Mutations in a minibinder directed at TGBp1

The target was the movement and silencing protein TGBp1 of Indian citrus ringspot virus.

Target sequence: MDFAELLESKAFTRTRLPLSKPIVVHAVAGAGKTSLLENYARINPAARIYTPIAQQSNSLLLSPFTQSLEQADIVDEYPLSTLHPGVEYVLADPIQYLGSKDLLKPHYICPTTHRFGHSTAEFLTSLGIETYAHKPDRLTIANIFKTEPHGQVIACDLDTQQLAARHSLDYLRPCQSIGKTFKDTTILISHELNRDTLTKEIYIALTRHTNSVTILTPDAPSTSS

Starting binder sequence: MKIVDFDKIETTEQVVDAFEDMSDEEVAEQFANAPSKAEYRLIGRIYAYYLTYMEKERRRRRQ

In silico complex, binder last:
């Protein structure tokens, strides 16, 4: 089974873009990009897959992930790398690189998450990020200074990081949350969240949970006490 | 002493109005007079937000 056959078997779909190398694969947060690459490495041990993400396995066999970008056939997180002409496939979540000049038009896409649920997927879609999910979750928007955070706190900008530190909260920056998944999260944003204020940092923070996300912003309507 | 109903504060403008004229001693008194742990934590969140917002405003004014 080649990589294209594997993509189609995992609900990645073709765009209208005619195929040309490198073939570009885009997937939303939680779509299973890492599992796809690990599965392909098992099927084709000779495949040279480069990723900047730390290796997840340590076996007696050779690692399925090469340390050589210049030898790679498949490059994950491709906006972080200078691509050589021999690369066959490149993969990313394009929203994590929003605004990057290195983003390419995709040949394959997967807009379906397996991590977060319908409420968050519908919210992201309302912000212009087409996203689908197959399970429930809970998304709540509340006032940042009237609401006690719970779960993993992610502070999305400098001002909310300073706020979190002043209150001695155990928090992550969005970049520190990449590759991590939590049951419940609270994200802190110093401004109103809409299509015009969405950033890659906020997107990363919004997509870390499996069960619930609470969005804390200034001046959000108060909840009933 | 300034009397503030922290439960009714809902906007950044109201946060600023609550604290901008308070001395450090008056702020400390607000915490000391909190009628419950929940109110103490609420005052703490609002005051932390106030300090953070005022630093943001000082940076903006320097530009």
């Amino acid at each position: 089974m080649d990589f294209a056959e594997l993509l189609e078997s995992k609900a990645f779909t073709r765009t209208r873009l005619p195929l040309s190398k490198p073939i570009v694969v885009h997937a939303v947060a939680g779509a299973g990009k890492t599992s796809l690459l690990e599965n392909y490495a098992r099927i084709n041990p000779a495949a040279r897959i480069y990723t900047p993400i730390a290796q997840q396995s340590n076996s007696l066999l050779l690692s399925p992930f090469t340390q050589s970008l210049e030898q790679a056939d498949i490059v994950d997180e491709y906006p972080l790398s200078t691509l050589h002409p021999g690369v066959e496939y490149v993969l990313a979540d394009p929203i994590q690189y929003l605004g990057s000049k290195d983003l390419l038009k995709p040949h394959y896409i997967c807009p379906t998450t397996h991590r977060f649920g319908h409420s968050t997927a519908e919210f992201l879609t309302s912000l212009g990020i087409e996203t689908y999910a197959h399970k429930p979750d809970r998304l709540t928007i509340a006032n940042i200074f009237k609401t006690e955070p719970h779960g993993q706190v992610i502070a999305c900008d400098l001002d909310t990081q300073q706020l979190a530190a002043r209150h001695s909260l155990d928090y992550l920056r969005p970049c520190q949350s990449i590759g991590k998944t939590f049951k419940d999260t609270t994200i802190l944003i110093s401004h109103e969240l809409n299509r015009d204020t969405l950033t890659k940092e906020i997107y990363i923070a919004l997509t870390r949970h499996t069960n619930s996300v609470t969005i804390l912003t200034p001046d959000a309507p108060s909840t009933s006490s | 002493m300034k009397i503030v109903d922290f439960d009714k504060i809902e906007t950044t403008e109201q946060v600023v109005d609550a604290f901008e004229d308070m001395s450090d001693e008056e702020v400390a008194e607000q915490f000391a007079n909190a009628p419950s742990k929940a109110e103490y934590r609420l005052i703490g969140r609002i005051y932390a937000y106030y300090l953070t917002y005022m630093e943001k405003e000082r940076r903006r004014r320097r530009q």

All structures and binding effects described here were predicted by computation rather than measured.

The first design combined D17A, T52V and R62G, and it came out behind the starting binder in the prediction. T52, on the binder's third helix, had hydrogen-bonded to target R166. Valine lay against target D159, Q162 and L163 but lacked a hydroxyl for that bond, a plausible cost. Backbone hydrogen bonds to target N143 and D219 also disappeared, while the other two mutated sites had no steady contact. The starting binder remained the running best.

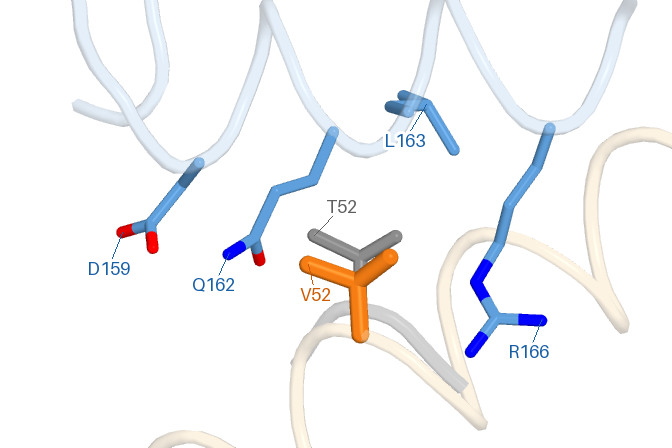
T52V beside target D159, Q162, L163 and R166, with the old side chain gray, the new one orange and target residues blue. Each close-up shows one of several predicted models, with close polar atoms joined by dashes; the text follows the consensus of the predictions, so the two can differ.

Together, T12Y, Y49F and T52L were predicted to diminish binding sharply. T12, on the binder's first helix, had hydrogen-bonded to target D219, and binder Y49 had nestled among target I144, F145, L163 and P218. The mutant could not be placed reliably, so the loss of the threonine hydroxyls was only a possible explanation.

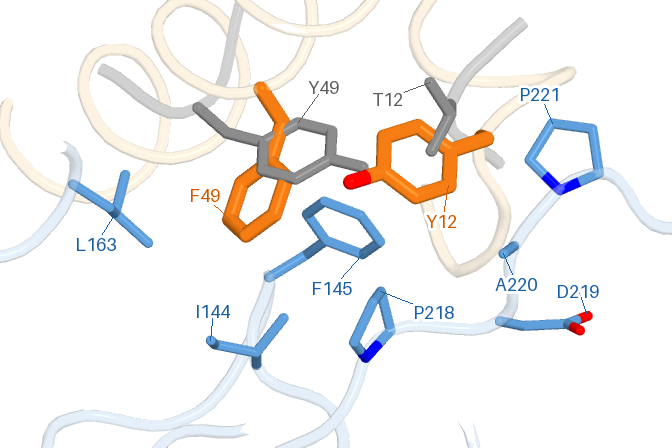
Y49F and T12Y near target I144, F145, L163, P218 and D219.

A design carrying I3K, T12Y and K56R greatly underperformed the running best in silico. Binder I3 had made no lasting contact, whereas K56 had formed a salt bridge with target D159. Arginine preserved that charge, which cast some suspicion on the bulky tyrosine, although the new binding arrangement was uncertain.

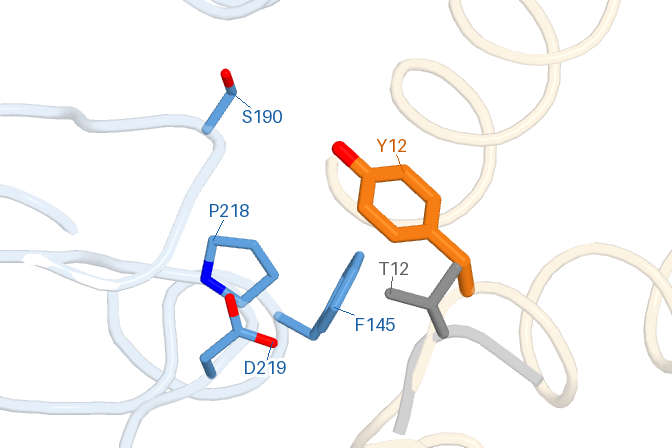
T12Y with target F145, S190, P218 and D219.

With D7Y, T12V and R41I, the binder came out far behind in the prediction. The original residues had bonded to target K146, D219 and E148, respectively. Valine resembles threonine in size but has no hydroxyl, and isoleucine cannot reproduce arginine's salt bridge. Either loss may have mattered, but no dependable complex emerged.

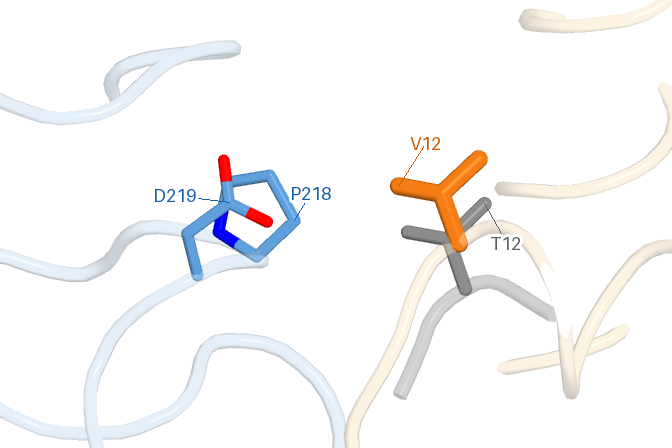
T12V next to target P218 and D219.

The combination of E20K, N33H and L42R was predicted to boost binding greatly. Of these binder sites, only position 42 on the third helix steadily touched the target, resting against its K146 both before and after. Nearby, binder R45 exchanged packing against target F145 and E148 for hydrogen bonds to the backbone of I144 and T147. Binder R41 gained a backbone hydrogen bond to target H167, while T12 lost its side-chain bond to target D219. Better seating of the helix may have explained the gain, though no single mutation could be credited. All three were carried forward in the new running best.

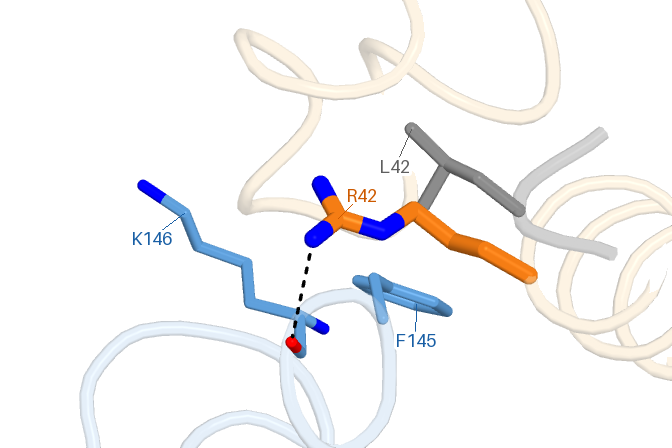
L42R alongside target F145 and K146.

Introducing E10Y, R42Y and R45Q left the design far behind the running best in the prediction. E10, in a binder loop, had formed a salt bridge with target K146, and R45 had paired with target E148 in addition to its backbone bonds. Neutral replacements could supply neither charge pair, which perhaps explained why the binder found no well-defined position.

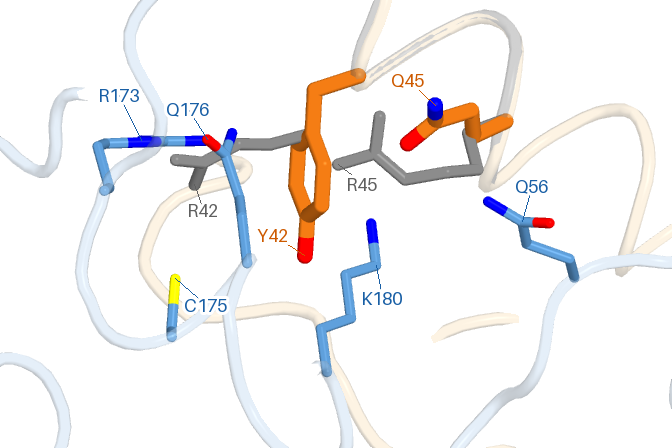
R45Q and R42Y, with the old binder laid onto the new pose, near target Q56, R173, C175, Q176 and K180.

The design with D7Y, I9L and R45Y underperformed by a wide margin in silico. Binder Y45 kept a hydrogen bond to the backbone of target I144 and touched L163 and H167, but the bond to T147 and the salt bridge with E148 were gone. In the binder loop, Y7 gained a backbone bond to target K146, while L9 only grazed target F145, where isoleucine had packed. Binder I46 also lost contact with F145, so both polar and nonpolar losses probably contributed.

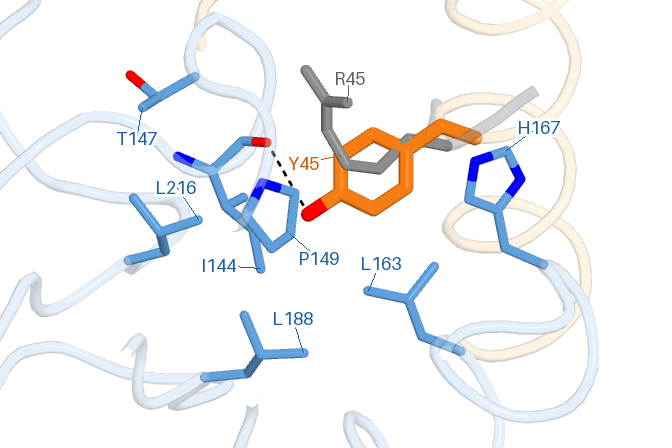
R45Y among target I144, T147, P149, L163 and H167.

Binding was predicted to diminish steeply with E10R, R42W and R45H. The first mutation put a positive charge where glutamate had paired with target K146, and the last substituted a shorter, mostly neutral side chain for the arginine that had reached target E148. Repulsion and lost reach were reasonable inferences, although the modelled placement was too uncertain to confirm them.

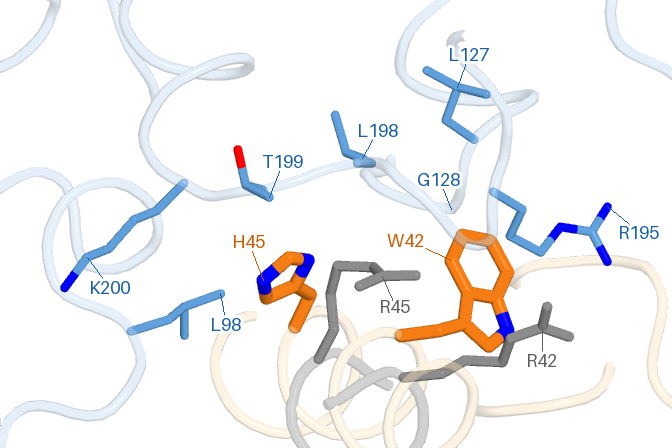
R45H and R42W, with the old binder laid onto the new pose, near target L98, L127, R195, L198 and K200.

R42E, E55D and K56R, all on the third helix, came out far behind in the prediction. Binder E55 had engaged target Q162 and R166, and K56 had paired with target D159. Both replacements kept the charge but altered the reach. Glutamate at binder position 42 might have been expected to attract target K146, yet no reliable complex formed, and the cause remained unresolved.

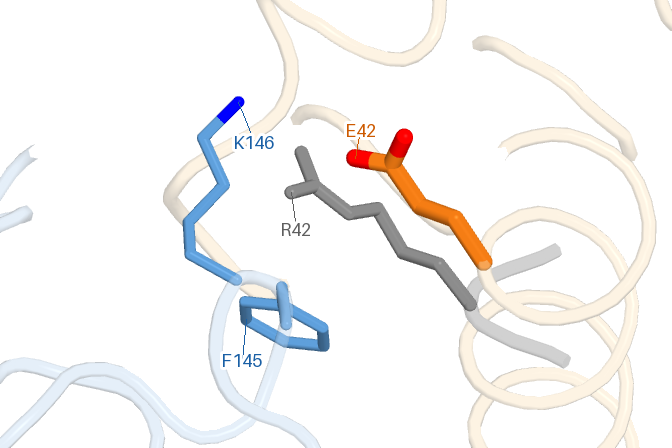
R42E beside target F145 and K146.

In silico, the design bearing A48L, Y49F and T52L underperformed heavily. Binder L48 added contact with target H167, but F49 no longer touched target L163, and L52 met target Q162 and L163 without threonine's bond to R166. Binder R45 also lost its hydrogen bonds to the target backbone, and R41 its salt bridge. The more hydrophobic helix face apparently failed to repay those polar losses.

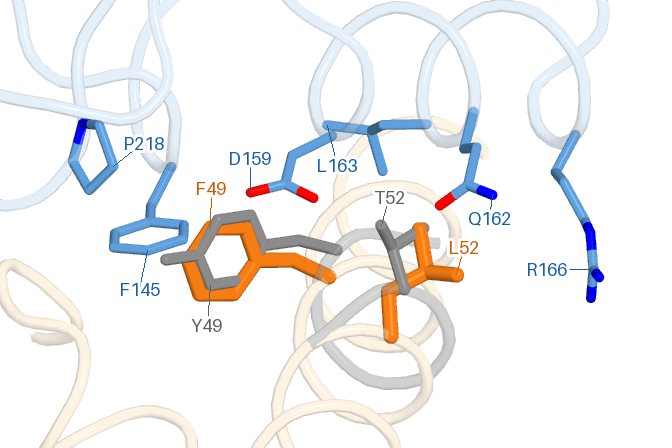
T52L and Y49F with target F145, D159, Q162, L163, R166 and P218.

T11F, A48H and T52W were together predicted to diminish binding substantially. Each new side chain found target partners: F11 met D219, H48 hydrogen-bonded to H167, and W52 covered D159, Q162 and L163. However, the hydrogen bond to target R166 vanished, as did those from binder R45 to the target backbone. The larger residues may have shifted the helix.

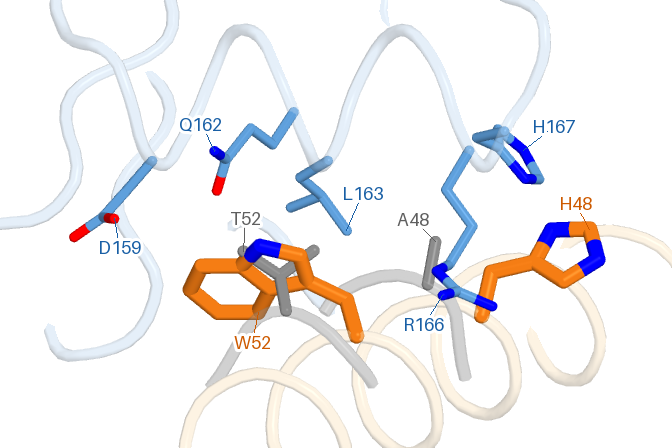
T52W and A48H facing target D159, Q162, L163, R166 and H167.

The prediction put a design with E10D, A48L and Y49F far behind. These mutations shortened the acid that had paired with target K146, enlarged the alanine beside target R166 and removed the tyrosine hydroxyl. The new contacts were uncertain, but retaining binder T52 evidently did not suffice to protect this combination.

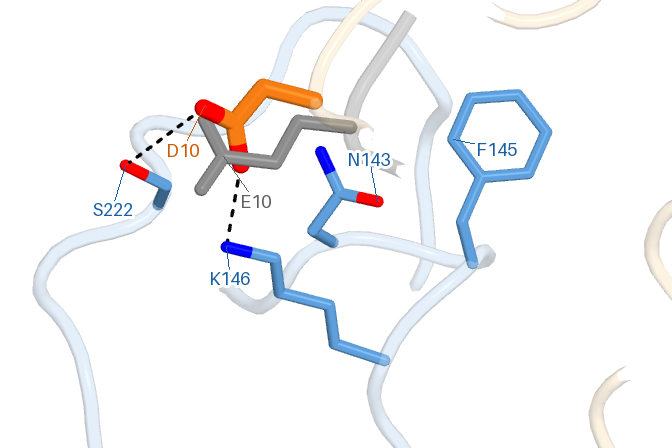
E10D near target N143, F145, K146 and S222.

With P35K, E39L and Y50F, the design outperformed the running best in silico. Binder position 35 lay in a loop and the other two on the third helix, and none touched the target steadily before or after. The only added contact was packing between binder E10 and target K146, which did little to explain the result. This design became the running best.

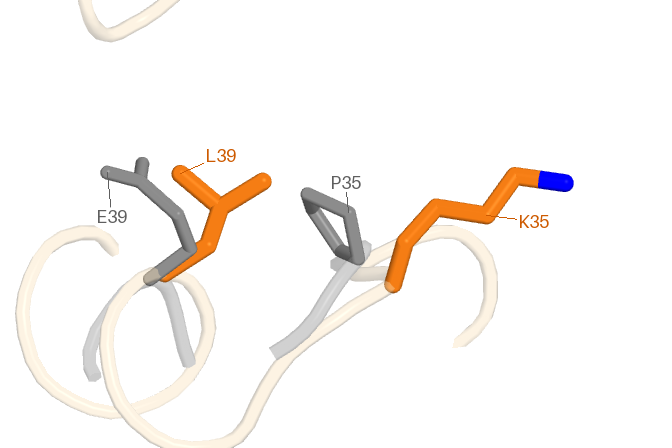
P35K and E39L, with no target residue close enough to be drawn.

Adding E10Q, T12R and R45S was predicted to diminish binding severely. Binder T12 had only brushed the target in the running best, whereas E10 and R45 had held salt bridges to target K146 and E148. The mutant had no trustworthy placement, possibly because both charges were removed and serine was too short to reach the target backbone.

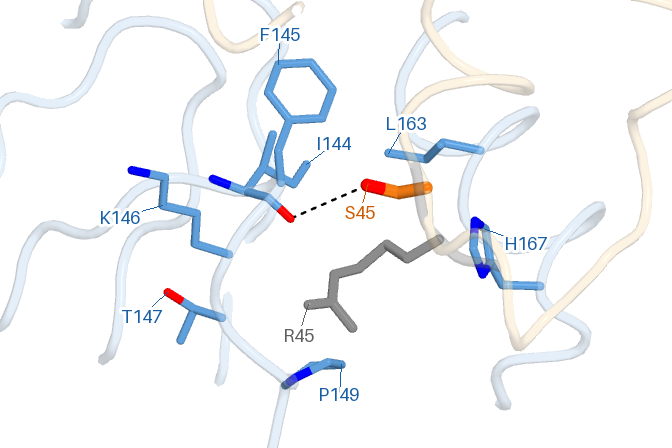
R45S with target I144, F145, K146, T147 and H167.

The set R42Y, I46M and L51Q came out a long way behind in the prediction. Binder R42 had skimmed target F145 and K146, I46 had pressed against target F145, and L51 had leaned on target R166. Flexible methionine may have fitted the aromatic ring less well than branched isoleucine, but the uncertain complex could not settle this.

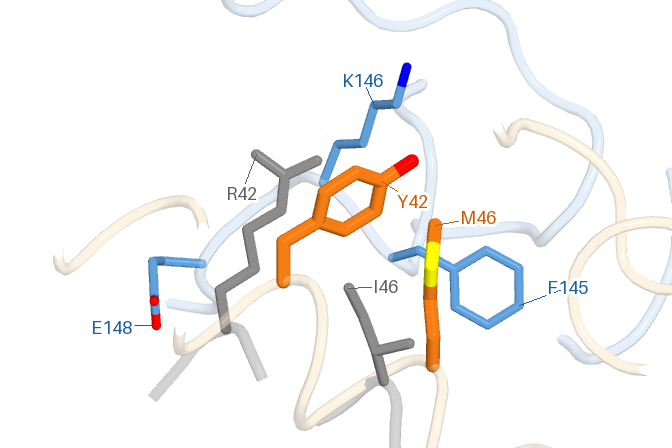
R42Y and I46M next to target F145, K146 and E148.

A design containing R41Y, R42Q and Y49E strongly underperformed in silico. It removed the salt bridge from binder R41 to target E148 and put an acid where tyrosine had lain against target F145, L163 and P218. Burying a charge on that nonpolar patch would probably be costly, although no reliable structure showed it.

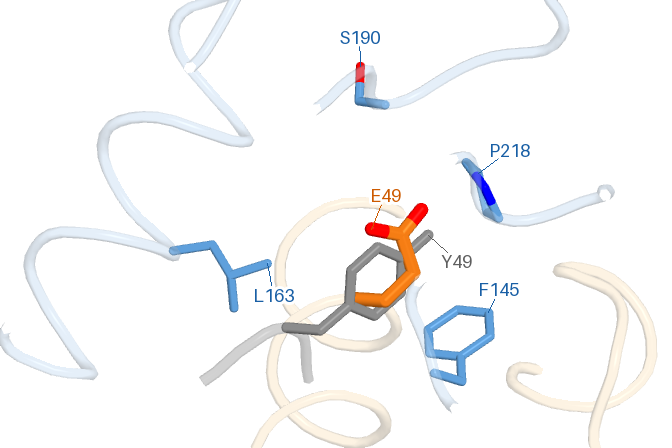
Y49E among target F145, L163, S190 and P218.

A38R, G44H and L51Q together came out ahead in the prediction. On the binder's third helix, G44 had scarcely reached target H167, whereas histidine lay against it and formed a hydrogen bond. Binder Q51 kept leucine's contact with target R166, and position 38 still had no steady partner. Binder R41 gained a hydrogen bond to the backbone of target H167, and R45 gained bonds to target F145 and H167. The richer network around H167 was a likely contributor, though G44H was never tested alone. All three mutations entered the running best.

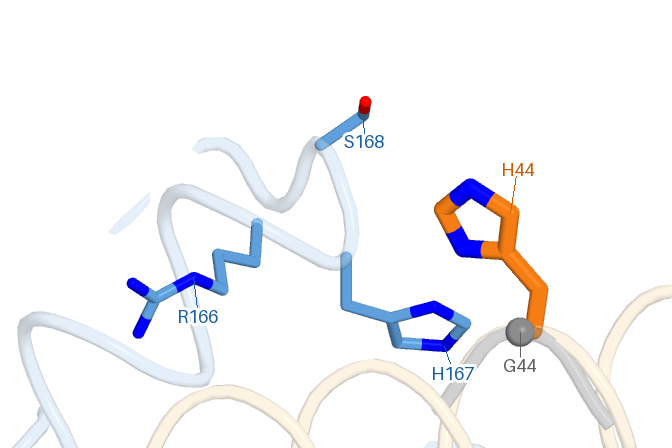
G44H beside target R166, H167 and S168.

Binding was predicted to diminish greatly with Y49L, Q51L and T52K. Leucine had already been accommodated at binder position 51, so the likelier causes were removing the ring beside target F145 and placing a positive charge near target R166. The new geometry could not be established.

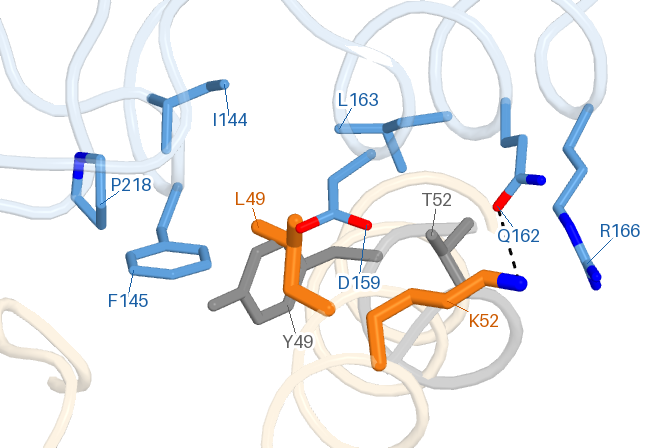
Y49L and T52K with target F145, D159, L163, R166 and P218.

The design with T12H, A48E and T52W underperformed dramatically in silico. It replaced the threonines that had hydrogen-bonded to target D219 and R166, along with the alanine tucked against target R166 and H167. Crowding may have outweighed any attraction between glutamate and arginine, but the binder's position was again uncertain.

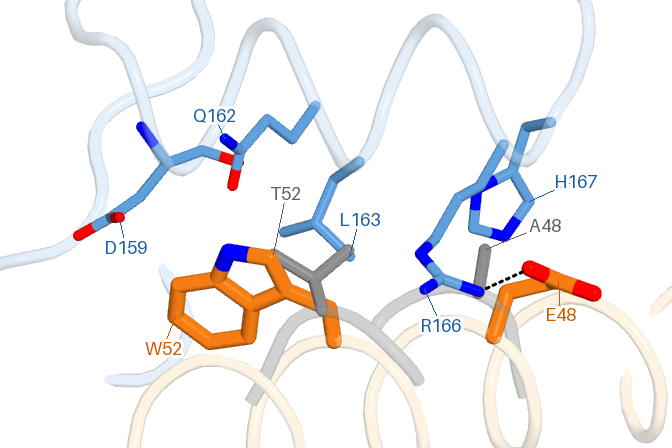
T52W and A48E near target D159, Q162, L163, R166 and H167.

The best design overall carried E20K, N33H, P35K, A38R, E39L, L42R, G44H, Y50F and L51Q. It came out far ahead of the starting binder in the prediction, with a confidently modelled interface.

Final binder sequence: MKIVDFDKIETTEQVVDAFKDMSDEEVAEQFAHAKSKRLYRRIHRIYAYFQTYMEKERRRRRQ

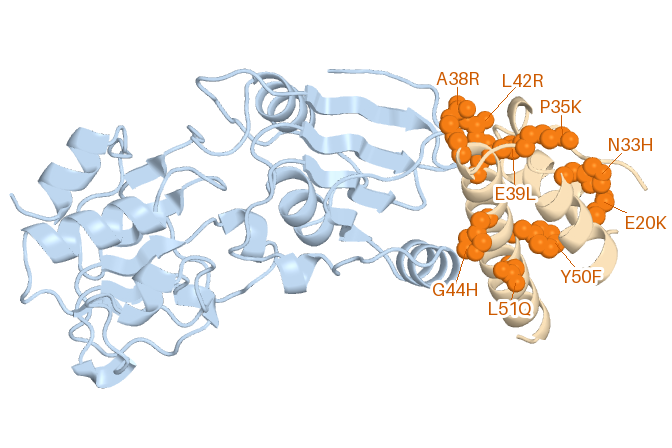
The whole final complex, with the target pale blue, the binder pale orange and side chains that differ from the start as orange spheres.

The predictions favored an interface carried by the binder's third helix, with support from residues 9 to 15. Binder I9, V15, I46 and Y49 supplied nonpolar surface for target F145, with the tyrosine also reaching L163 and P218. Arginines suited binder positions 41, 42 and 45, collectively engaging the target's loop from I144 to E148 and its H167, which binder H44 also bonded. Binder E10, E55 and K56 complemented the charges of target K146, R166 and D159, respectively. Small side chains were preferred at binder positions 12, 48 and 52: alanine at 48 and hydrogen-bonding threonines at the others.

Although mutations were always made in groups, the predictions consistently argued against replacing binder R45 or Y49, enlarging A48, or giving up those threonines. They favored keeping the polar network intact and adding contacts beside it over trading hydrogen bonds for bulk.